Engineer: The target is an initiation-specific alpha-1,6-mannosyltransferase from Aspergillaceae: MDHASAAKTIHETNIKTENTKLPPNRKLPRSSHTQSSIPFKLWQKAGSQKINEARQKDVHSWLDVNPRLRHEILTDDSADEYAREHFAEYPDVLNHYLSLPVPILKADLLRQLILYIDGGIWSDLDVTCHRPISTWIPEQYQNKTNVVVGLEFDGFQFASWTIMTKPKTSHIVAVIKYVIDKLKATAAQHHVTTAELNMTMINDVVELTGPQAMTVAILQNLQKEMGVPVGRANITNIKEPTLFQDVLVLPNAAFASRQGGYPEDRGPYLVEHHYAGSWKNANGGETKS

The starting design is a 90-residue minibinder: MITEEEWIKKLAKVFDISEEEAKELIDENREKFEKSLERLNEAGPDLEKFLKALLLSRKGVRELLEQGDKELYLKKLRFMLKTFFGVFSP

Structure prediction before any mutation:
């Protein structure tokens, strides 16, 4: 694989166990004059197996509902290549990603790496798009929104199966740093390297790399940047799209309508997650267990 | 109105554990559980659907039961519920 190279550029990267930082982006590799909005590109990841018919319908729903939506599905190999290509100058991040032995941790981190570099829309393969992405951000928030997230359990956590963001946001930086710091701390607690982590050492994947990690990291970053307390209490009872700085939080039905157990006034309904369970089932469609 | 007895039955059913094991999970989180009942009455009527969605969000946890690693399964359920009850309690 061709390493483009030996970047002479010194980025301010200070990666420690508790305080991993990504360097400031002094040069954006993407044209910033064309990125005044969130890139209109859908990113997905599949394993090496064929995508079954149910998942193919889900994927096509995004393209049918969103004319001109650009689209890329990564495989295990092309995801590794993506990380090598775009994180060569951030070796702590790259090495953690490439060495993670537990596939679901690796997939959770990959999502954030793509959203940091390219932005756009991330969606798991088992998600049906029901409404055009152009309708997701209310008009008054169109030029104020850098991140769009939906809710689960009326504010318990952000839904991780669909995320929309501009590239290089401070919020995604915070998620990547939080996850890497937690991986390091967990490995240290068990006297192993992150490459040696296994499921018996992990209390909860959701808390370590998944939607809870993302939720905590984004709320902490909002609190830091806004200068006021921001926690889960601020994202419960969201009845309409609500902007916190530059993060638009959609009501629970937007991304998690099938979840149930929340009041009916938590619309609109935008995408449908089928809960097919992707970390062991590369092309499996919905789990039957 | 969701009672503790209904919680025990729903936890046992959804998580495929005994009612005794479900009660132990509640007892370990007693204060947060009791505060969570008020919030859950506001959130909606279908506790079983809530719990199924919560378990589905953690496919790896569910698979530990299928693999027969019940001790690890219960450990991870305990952590999951501790976090969940913490969100629903003030």
């Amino acid at each position: 694989m061709d390493h483009a190279s030996a970047a002479k550029t010194i980025h301010e990267t200070n990666i420690k166990t508790e305080n991993t930082k990504l360097p400031p982006n002094r040069k954006l590799p993407r044209s910033s004059h064309t990125q005044s909005s969130i890139p209109f590109k859908l990113w997905q990841k599949a394993g090496s197996q064929k995508i079954n018919e149910a998942r193919q319908k889900d994927v096509h729903s995004w393209l049918d509902v969103n004319p001109r939506l650009r689209h890329e599905i990564l495989t295990d190999d092309s995801a590794d290549e993506y990380a090598r290509e775009h994180f060569a100058e951030y070796p702590d991040v790259l090495n953690h990603y490439l060495s993670l032995p537990v596939p679901i941790l690796k997939a959770d981190l990959l999502r954030q790496l793509i959203l940091y570099i390219d932005g756009g829309i991330w969606s798991d393969l088992d998600v049906t798009c029901h409404r055009p992405i152009s309708t997701w951000i209310p008009e008054q928030y169109q030029n104020k929104t850098n991140v769009v997230v939906g809710l689960e359990f009326d504010g318990f956590q952000f839904a991780s199966w669909t995320i929309m963001t501009k590239p290089k946001t401070s919020h995604i930086v915070a998620v990547i740093k939080y996850v890497i710091d937690k991986l390091k701390a967990t490995a240290a607690q068990h006297h192993v390297t992150t490459a040696e982590l296994n499921m018996t050492m992990i209390n909860d994947v959701v808390e370590l790399t998944g939607p809870q990690a993302m939720t905590v990291a984004i709320l902490q970053n909002l609190q830091k940047e806004m200068g006021v307390p921001v926690g889960r209490a601020n994202i419960t009872n969201i009845k309409e799209p609500t902007l916190f700085q530059d993060v638009l939080v959609l009501p629970n039905a937007a991304f998690a309508s099938r979840q149930g157990g929340y009041p009916e006034d938590r619309g609109p309904y935008l995408v449908e997650h089928h809960y097919a369970g992707s970390w062991k089932n590369a092309n499996g469609g919905e789990t039957k267990s | 109105m969701i009672t503790e007895e209904e919680w025990i039955k729903k936890l046992a059913k959804v998580f495929d554990i005994s009612e005794e094991e479900a009660k132990e999970l509640i007892d370990e989180n007693r204060e947060k559980f009791e505060k969570s009942l008020e919030r859950l009455n506001e959130a909606g009527p279908d506790l079983e659907k809530f719990l199924k969605a919560l378990l589905l969000s953690r496919k790896g946890v569910r698979e530990l039961l299928e693999q027969g690693d019940k001790e690890l399964y219960l450990k991870k359920l305990r952590f999951m519920l501790k976090t969940f009850f913490g969100v629903f309690s003030p």

What does the site look like?

Analyst: The target offers aromatic side chains at F153, F156, Y275 and W279, acidic ones at D154, D204 and E207, and backbone groups at M199 and I202. The binder meets them mainly with helix 3, the loop after it and helix 5. Every residue we discuss with a number above 100 belongs to the target. All structures and binding effects here are computed predictions, with nothing measured.

Engineer: Call the best design so far the baseline. In the first round, which binds more strongly, the baseline or F79->A + F84->K?

Analyst: The baseline, by a wide predicted margin. Both swaps are in helix 5, where F79 lies against the target's N203, D204 and E207, and F84 against F156. The variant has no reliable modelled placement. Alanine removes most of one packing surface and lysine brings charge beside an aromatic ring, so either could be responsible.

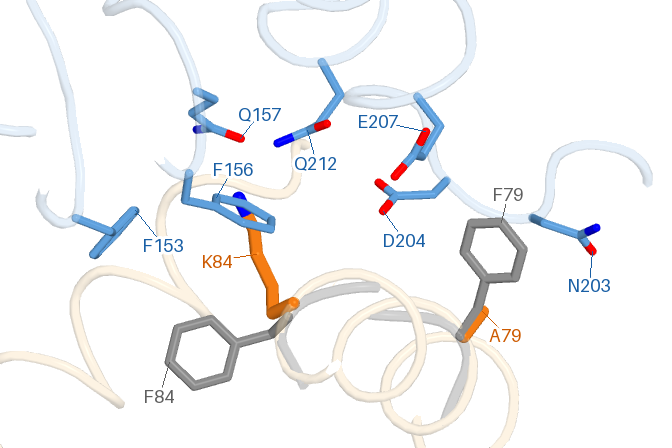
F79->A + F84->K overlaid on the baseline pose near target F156, N203, D204 and E207, with old side chains gray, new ones orange and target residues blue. These views use one predicted model apiece and draw its polar contacts as dashes; the description keeps to bonds found in a majority of the models.

Engineer: Does R39->P + K76->Q make a better binder?

Analyst: No, a far worse one is predicted. R39 in helix 2 forms a salt bridge with the target's D154, and K76 in helix 5 hydrogen-bonds to the backbone of M199 and I202. The new contacts are uncertain, but proline cannot keep that bridge and may distort the helix, while glutamine is shorter than lysine and uncharged.

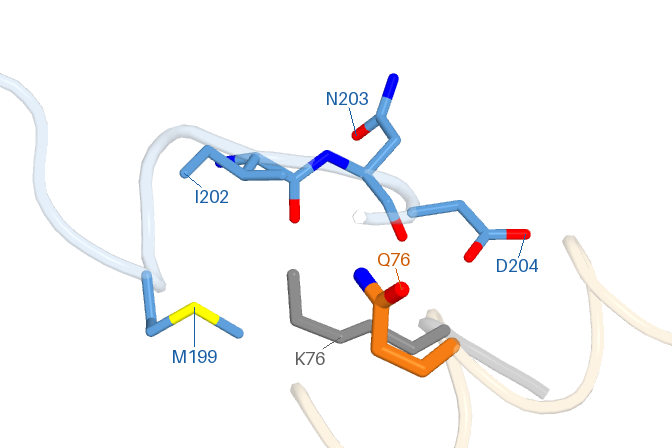
K76->Q overlaid on the baseline pose beside target M199, I202, N203 and D204.

Engineer: What would F50->S + E63->Q do to target engagement?

Analyst: Probably weaken it greatly. F50 in helix 3 rests on the target's F153 and G261, whereas E63 in helix 4 only grazes W279. The variant cannot be placed with confidence. Trading a hydrophobic ring for a small polar serine seems the likelier cause, though the pair doesn't isolate it.

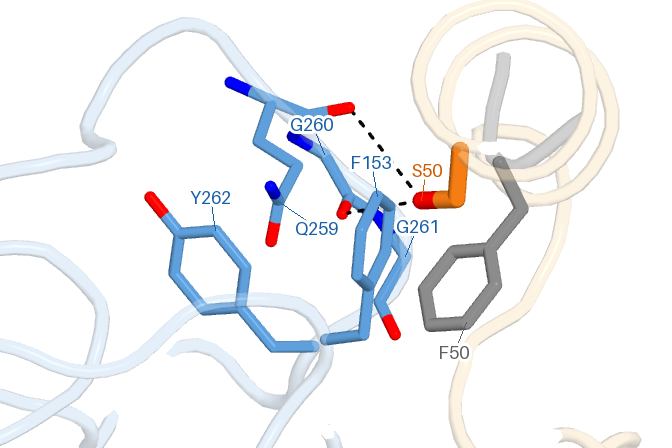
F50->S with target F153, Q259, G261 and Y262.

Engineer: Will the target be bound less tightly after K59->P + P90->E?

Analyst: No, it is predicted to be bound far more tightly, and this becomes the baseline. In the loop after helix 3, K59 lies against the target's W279, while P59 meets I104. At the binder's tail, P90 has no stable partner and E90 just brushes R232. Elsewhere, binder F88 gains packing on F156, but the R39 bridge to D154 goes, as do the contacts of K49 with Q259 and F50 with G261. These changes hardly explain so large a gain. Proline may stiffen the loop in a useful shape, and glutamate may suit the nearby arginine.

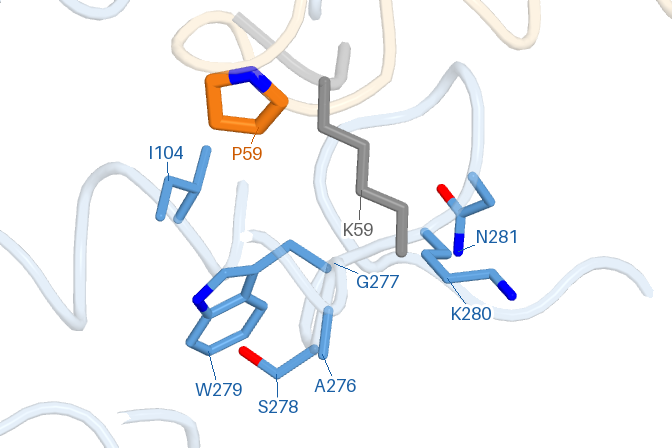
K59->P with target I104, W279 and neighbouring residues.

Engineer: Rank R58->E + K76->I against that baseline. Which binds more strongly?

Analyst: The baseline is predicted to be far stronger. The binder's loop residue R58 pairs with the target's D204 and leans on V206, so glutamate would set one negative charge against another. Isoleucine at 76 cannot donate lysine's hydrogen bonds to the M199 and I202 backbone. Both are plausible penalties, although no dependable pose emerges to show them.

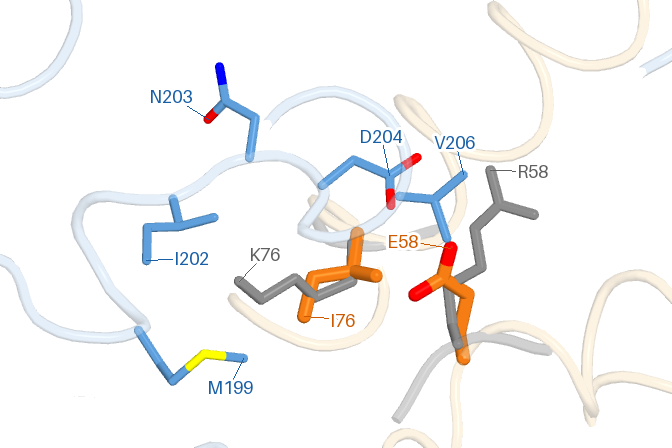
R58->E + K76->I overlaid on the baseline pose near target M199, I202, D204 and V206.

Engineer: Does K76->L + V87->T improve the binder?

Analyst: No, it is expected to be much worse, and its position on the target is unresolved. Leucine also lacks the amino group that K76 offers to the target's backbone. Further along helix 5, V87 sits against F156 and R232, and threonine keeps its size but makes it more polar. Every K76 replacement so far accompanies a large drop, which suggests the lysine matters, but each comes with another swap.

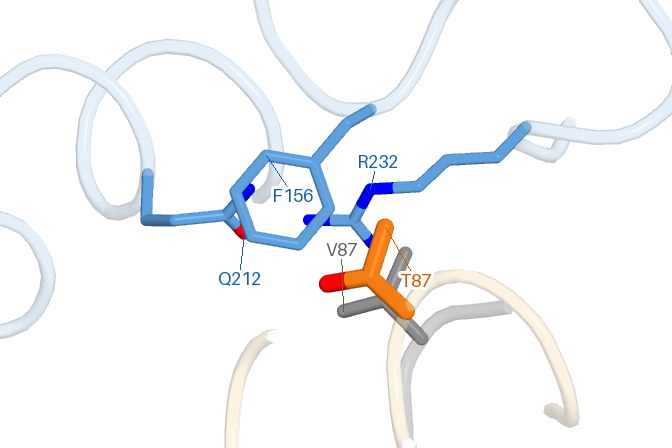
V87->T overlaid on the baseline pose beside target F156, Q212 and R232.

Engineer: Predict the consequence of A53->G + F84->R + F88->K.

Analyst: Probably much weaker engagement. A53 in helix 3 fits against the target's F153 and Q259, while F84 and F88 in helix 5 both cover F156. With no trustworthy model of the new interface, I can only infer that two positive side chains are poor substitutes for those rings. Glycine may add to the cost by removing a methyl group and loosening the helix.

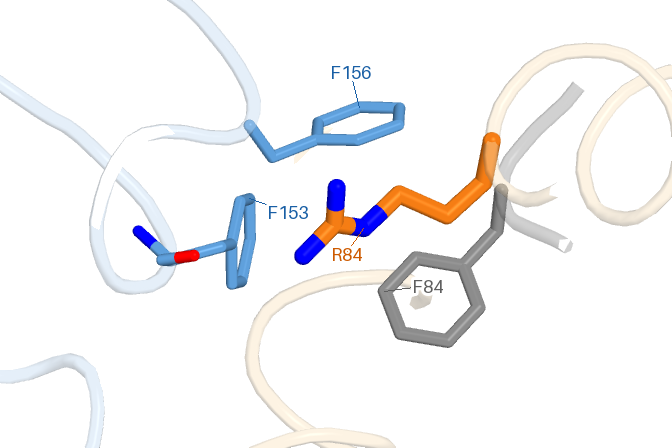
F84->R overlaid on the baseline pose beside target F153 and F156.

Engineer: Will binding be looser after F50->Y + E63->R?

Analyst: Yes, far looser in the prediction. In the baseline, F50 nestles against the target's F153 and Y262, and E63 only skims K280 and A282. The variant finds no convincing placement. Tyrosine's added hydroxyl may fit poorly among those rings, or arginine may be repelled by K280. This round cannot separate the two.

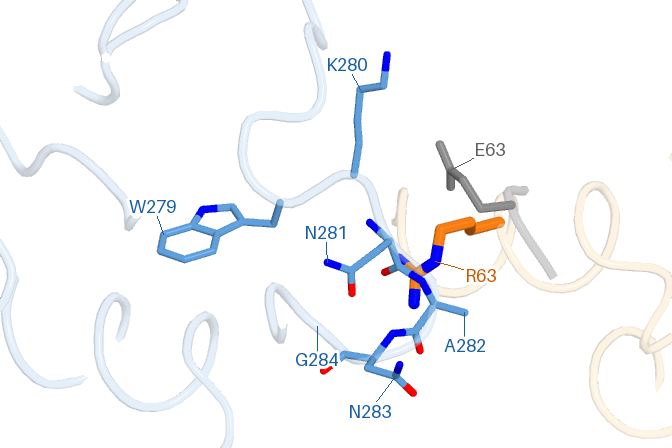
E63->R overlaid on the baseline pose near target W279, K280, N281 and A282.

Engineer: Which is stronger, R39->T + F88->L or the baseline?

Analyst: The baseline is predicted to bind more strongly. There, R39 touches and hydrogen-bonds to the target's T236, and F88 packs against F156. Neither T39 nor L88 keeps a consistent contact. Leucine is still hydrophobic, so its lost contact suggests that reach or shape also matters at position 88.

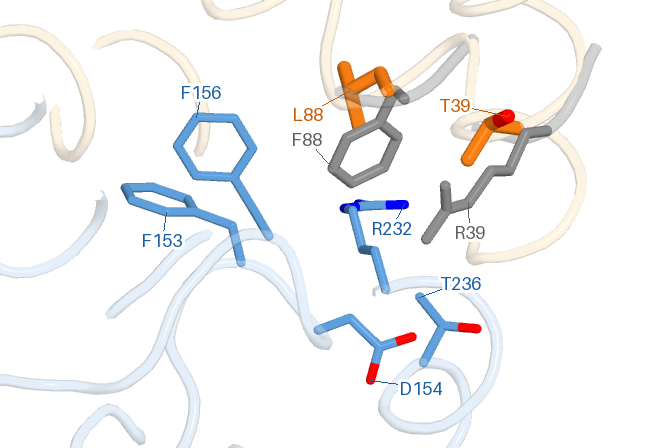
R39->T + F88->L with target D154, F156 and T236.

Engineer: Does A43->I + K49->H + F84->D make a better binder?

Analyst: No, the prediction is a far worse one, with no settled pose. A43 in helix 2 has no regular contact to lose, K49 in helix 3 rests on the target's G260, and F84 covers F156. I suspect the aspartate most, since it puts a short, charged group where two rings meet, but the effects are entangled.

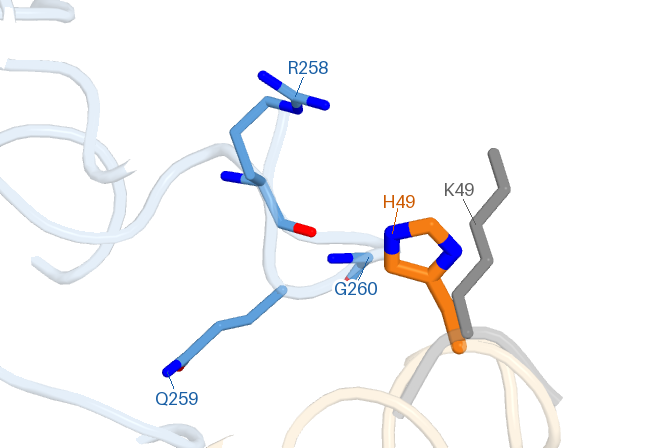
K49->H overlaid on the baseline pose beside target R258, Q259 and G260.

Engineer: What do you expect for engagement from A43->I + L64->V?

Analyst: Probably stronger engagement, and both swaps enter the baseline. I43 reaches the target's D154 and Y262, which alanine does not. In helix 4, V64 touches A282 just as leucine does. Binder R39 also regains its salt bridge with D154, and loop residue D46 forms a backbone-to-backbone hydrogen bond with G260. The contacts point to isoleucine filling unused space, though it isn't tested alone. They also make it an unlikely culprit in the previous round.

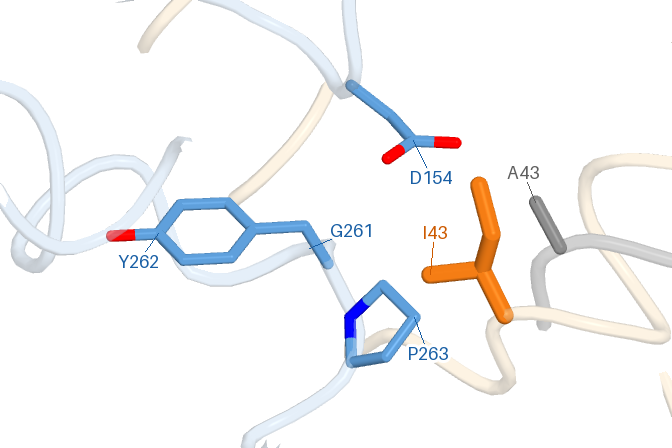
A43->I with target D154, G261, Y262 and P263.

Engineer: Will the target be held less tightly after K49->R + E63->A + V64->L?

Analyst: No, more tightly by the prediction, so all three are carried forward. R49 packs against the target's G260, which lysine now only brushes, although it comes close to the like-charged R258. E63 contacts K280, N281 and A282, whereas A63 keeps just N281, and the restored L64 stays on A282. Binder G60 gains a backbone-to-backbone hydrogen bond with W279, and E90 a salt bridge with R232. A smaller residue at 63 may let the neighbouring loop settle closer, but no single swap can take the credit.

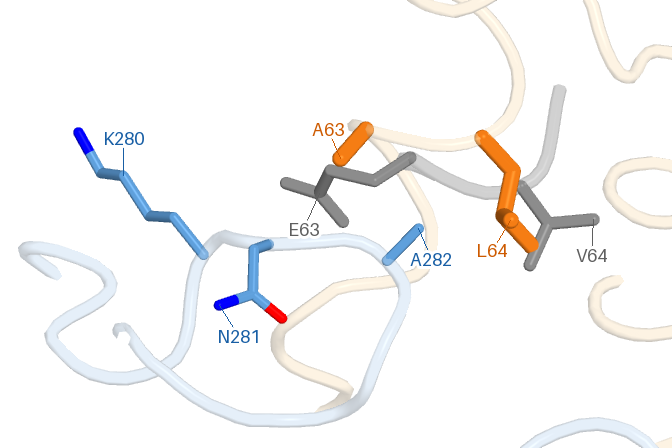
E63->A + V64->L with target K280, N281 and A282.

Engineer: How does R39->P + F79->L rank against the new baseline?

Analyst: The baseline is computed to bind more strongly. R39 hydrogen-bonds to the backbone of the target's D154 and lies against T236, and proline does neither. L79 retains phenylalanine's contact with N203. Binder F50 picks up Q259, but E90 loses its bridge to R232. Position 39 looks the likelier source of the drop, through lost contacts or a strained helix 2.

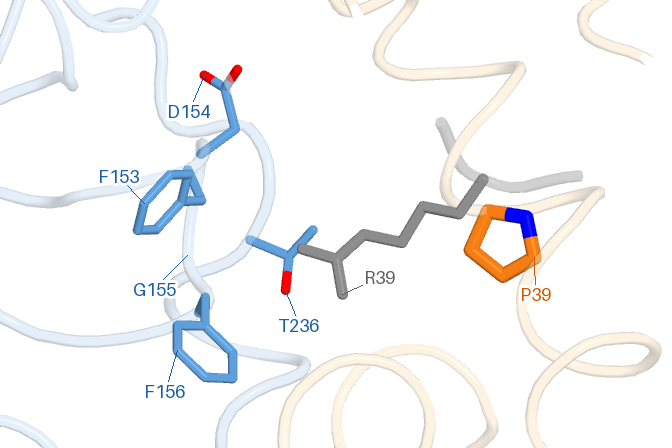
R39->P with target D154, G155 and T236.

Engineer: Does I26->V + R49->K make it a better binder?

Analyst: No, it is predicted to be about the same, so the baseline stays. Position 26 in helix 2 has no lasting target contact with either side chain. K49 packs against the target's G260 as arginine does, without the close approach to R258. Either basic residue seems acceptable, which suggests that arginine contributes little to the earlier gain.

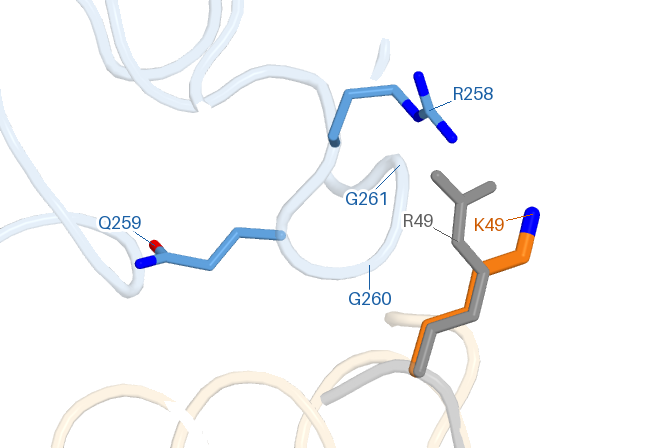
R49->K with target R258, Q259, G260 and G261.

Engineer: Predict the effect of L64->V + V87->E + F88->R on engagement.

Analyst: Probably weaker, despite new polar contacts. V87 packs against the target's F156 and R232, and F88 against F153 and F156. In their place, E87 forms a salt bridge with R232, while R88 forms one with D154 and hydrogen-bonds to the F153 and D154 backbone. Binder F50 also gains a backbone bond with Q259, and F79 a contact with D204. However, neither new residue covers F156, V64 scarcely reaches A282, and R39 and E90 lose their bonds to D154 and R232. The new charges seem to take over existing partners while giving up hydrophobic packing.

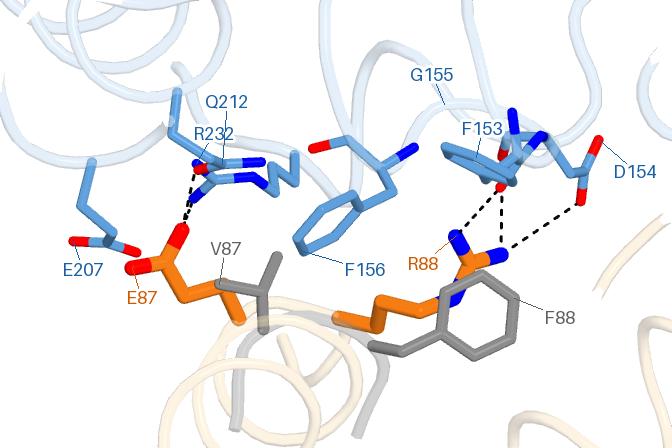
V87->E + F88->R with target F153, D154, F156 and R232.

Engineer: Will the target be bound less tightly after R58->S + F79->K?

Analyst: Yes, much less tightly, as modelled. Serine loses arginine's salt bridge with the target's D204 and its packing on V206, and K79 only grazes N203, where phenylalanine packs. The losses spread: binder G60 lets go of W279, A63 of N281, and K76 of the M199 backbone. Positions 58 and 79 may together help seat the wider interface.

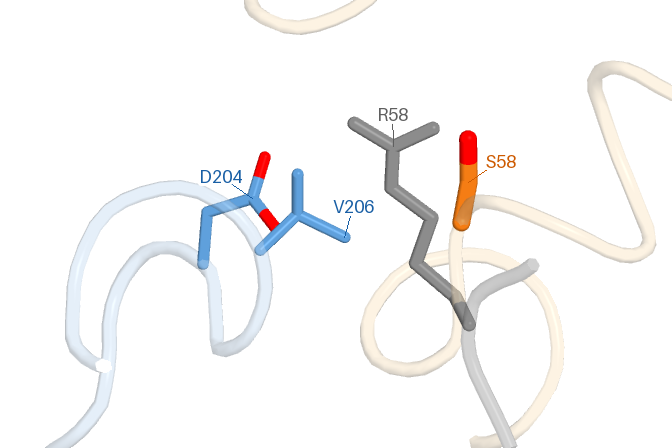
R58->S with target D204 and V206.

Engineer: Which binds more strongly, F50->V + F79->Y or the baseline?

Analyst: Neither; they look equivalent in the prediction, and the baseline is kept. V50 still meets the target's F153, and Y79 still meets N203. Binder R39 loses its hydrogen bond to D154, while R49 no longer crowds R258. Position 50 apparently needs a nonpolar surface more than a ring, and 79 seems to have room for a hydroxyl.

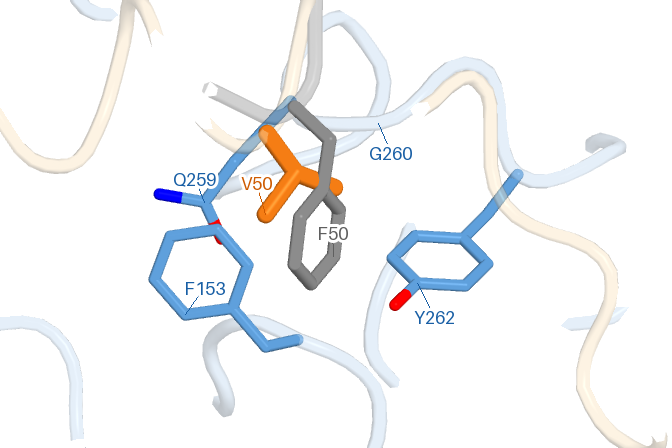
F50->V with target F153, Q259, G260 and Y262.

Engineer: Which design is best overall?

Analyst: The one carrying A43->I + K49->R + K59->P + E63->A + P90->E. It has a confidently modelled interface and is predicted to bind far better than the start. Its sequence is: MITEEEWIKKLAKVFDISEEEAKELIDENREKFEKSLERLNEIGPDLERFLKALLLSRPGVRALLEQGDKELYLKKLRFMLKTFFGVFSE

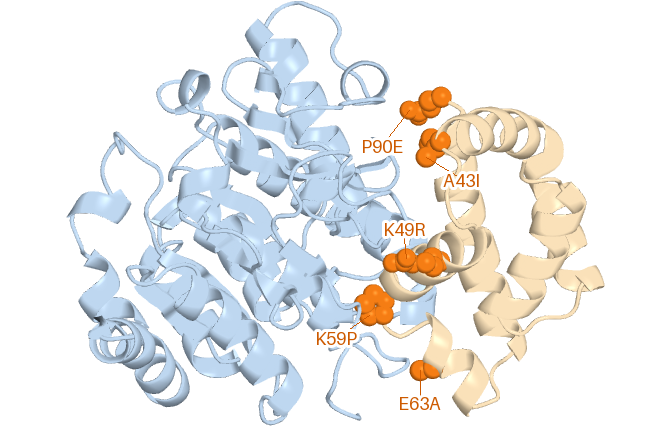
The whole final complex, with the target pale blue, the binder pale orange and side chains that differ from the start as orange spheres.

Engineer: So what does this target want from a binder?

Analyst: The predictions favor a hydrophobic centre, with binder F50, A53 and L54 on the target's F153, and F84, V87 and F88 on F156. Around it, they favor long, basic side chains: R58 for D204, K76 for the M199 and I202 backbone, and R39 for D154. The best design adds hydrophobic bulk at 43 against D154 and Y262, a proline and glycine at 59 and 60 against W279, a small residue at 63 beside N281, and an acid at 90 for R232.

Lysine at 49 appears tolerated, as does valine at 50 together with tyrosine at 79. The predictions disfavor charged replacements for the residues covering F156, serine or tyrosine at 50, alanine or lysine at 79, and losing the basic residues at 39, 58 or 76. Since the swaps all come in groups, each preference is an inference, but the pattern favors keeping the target's rings covered over trading that packing for salt bridges.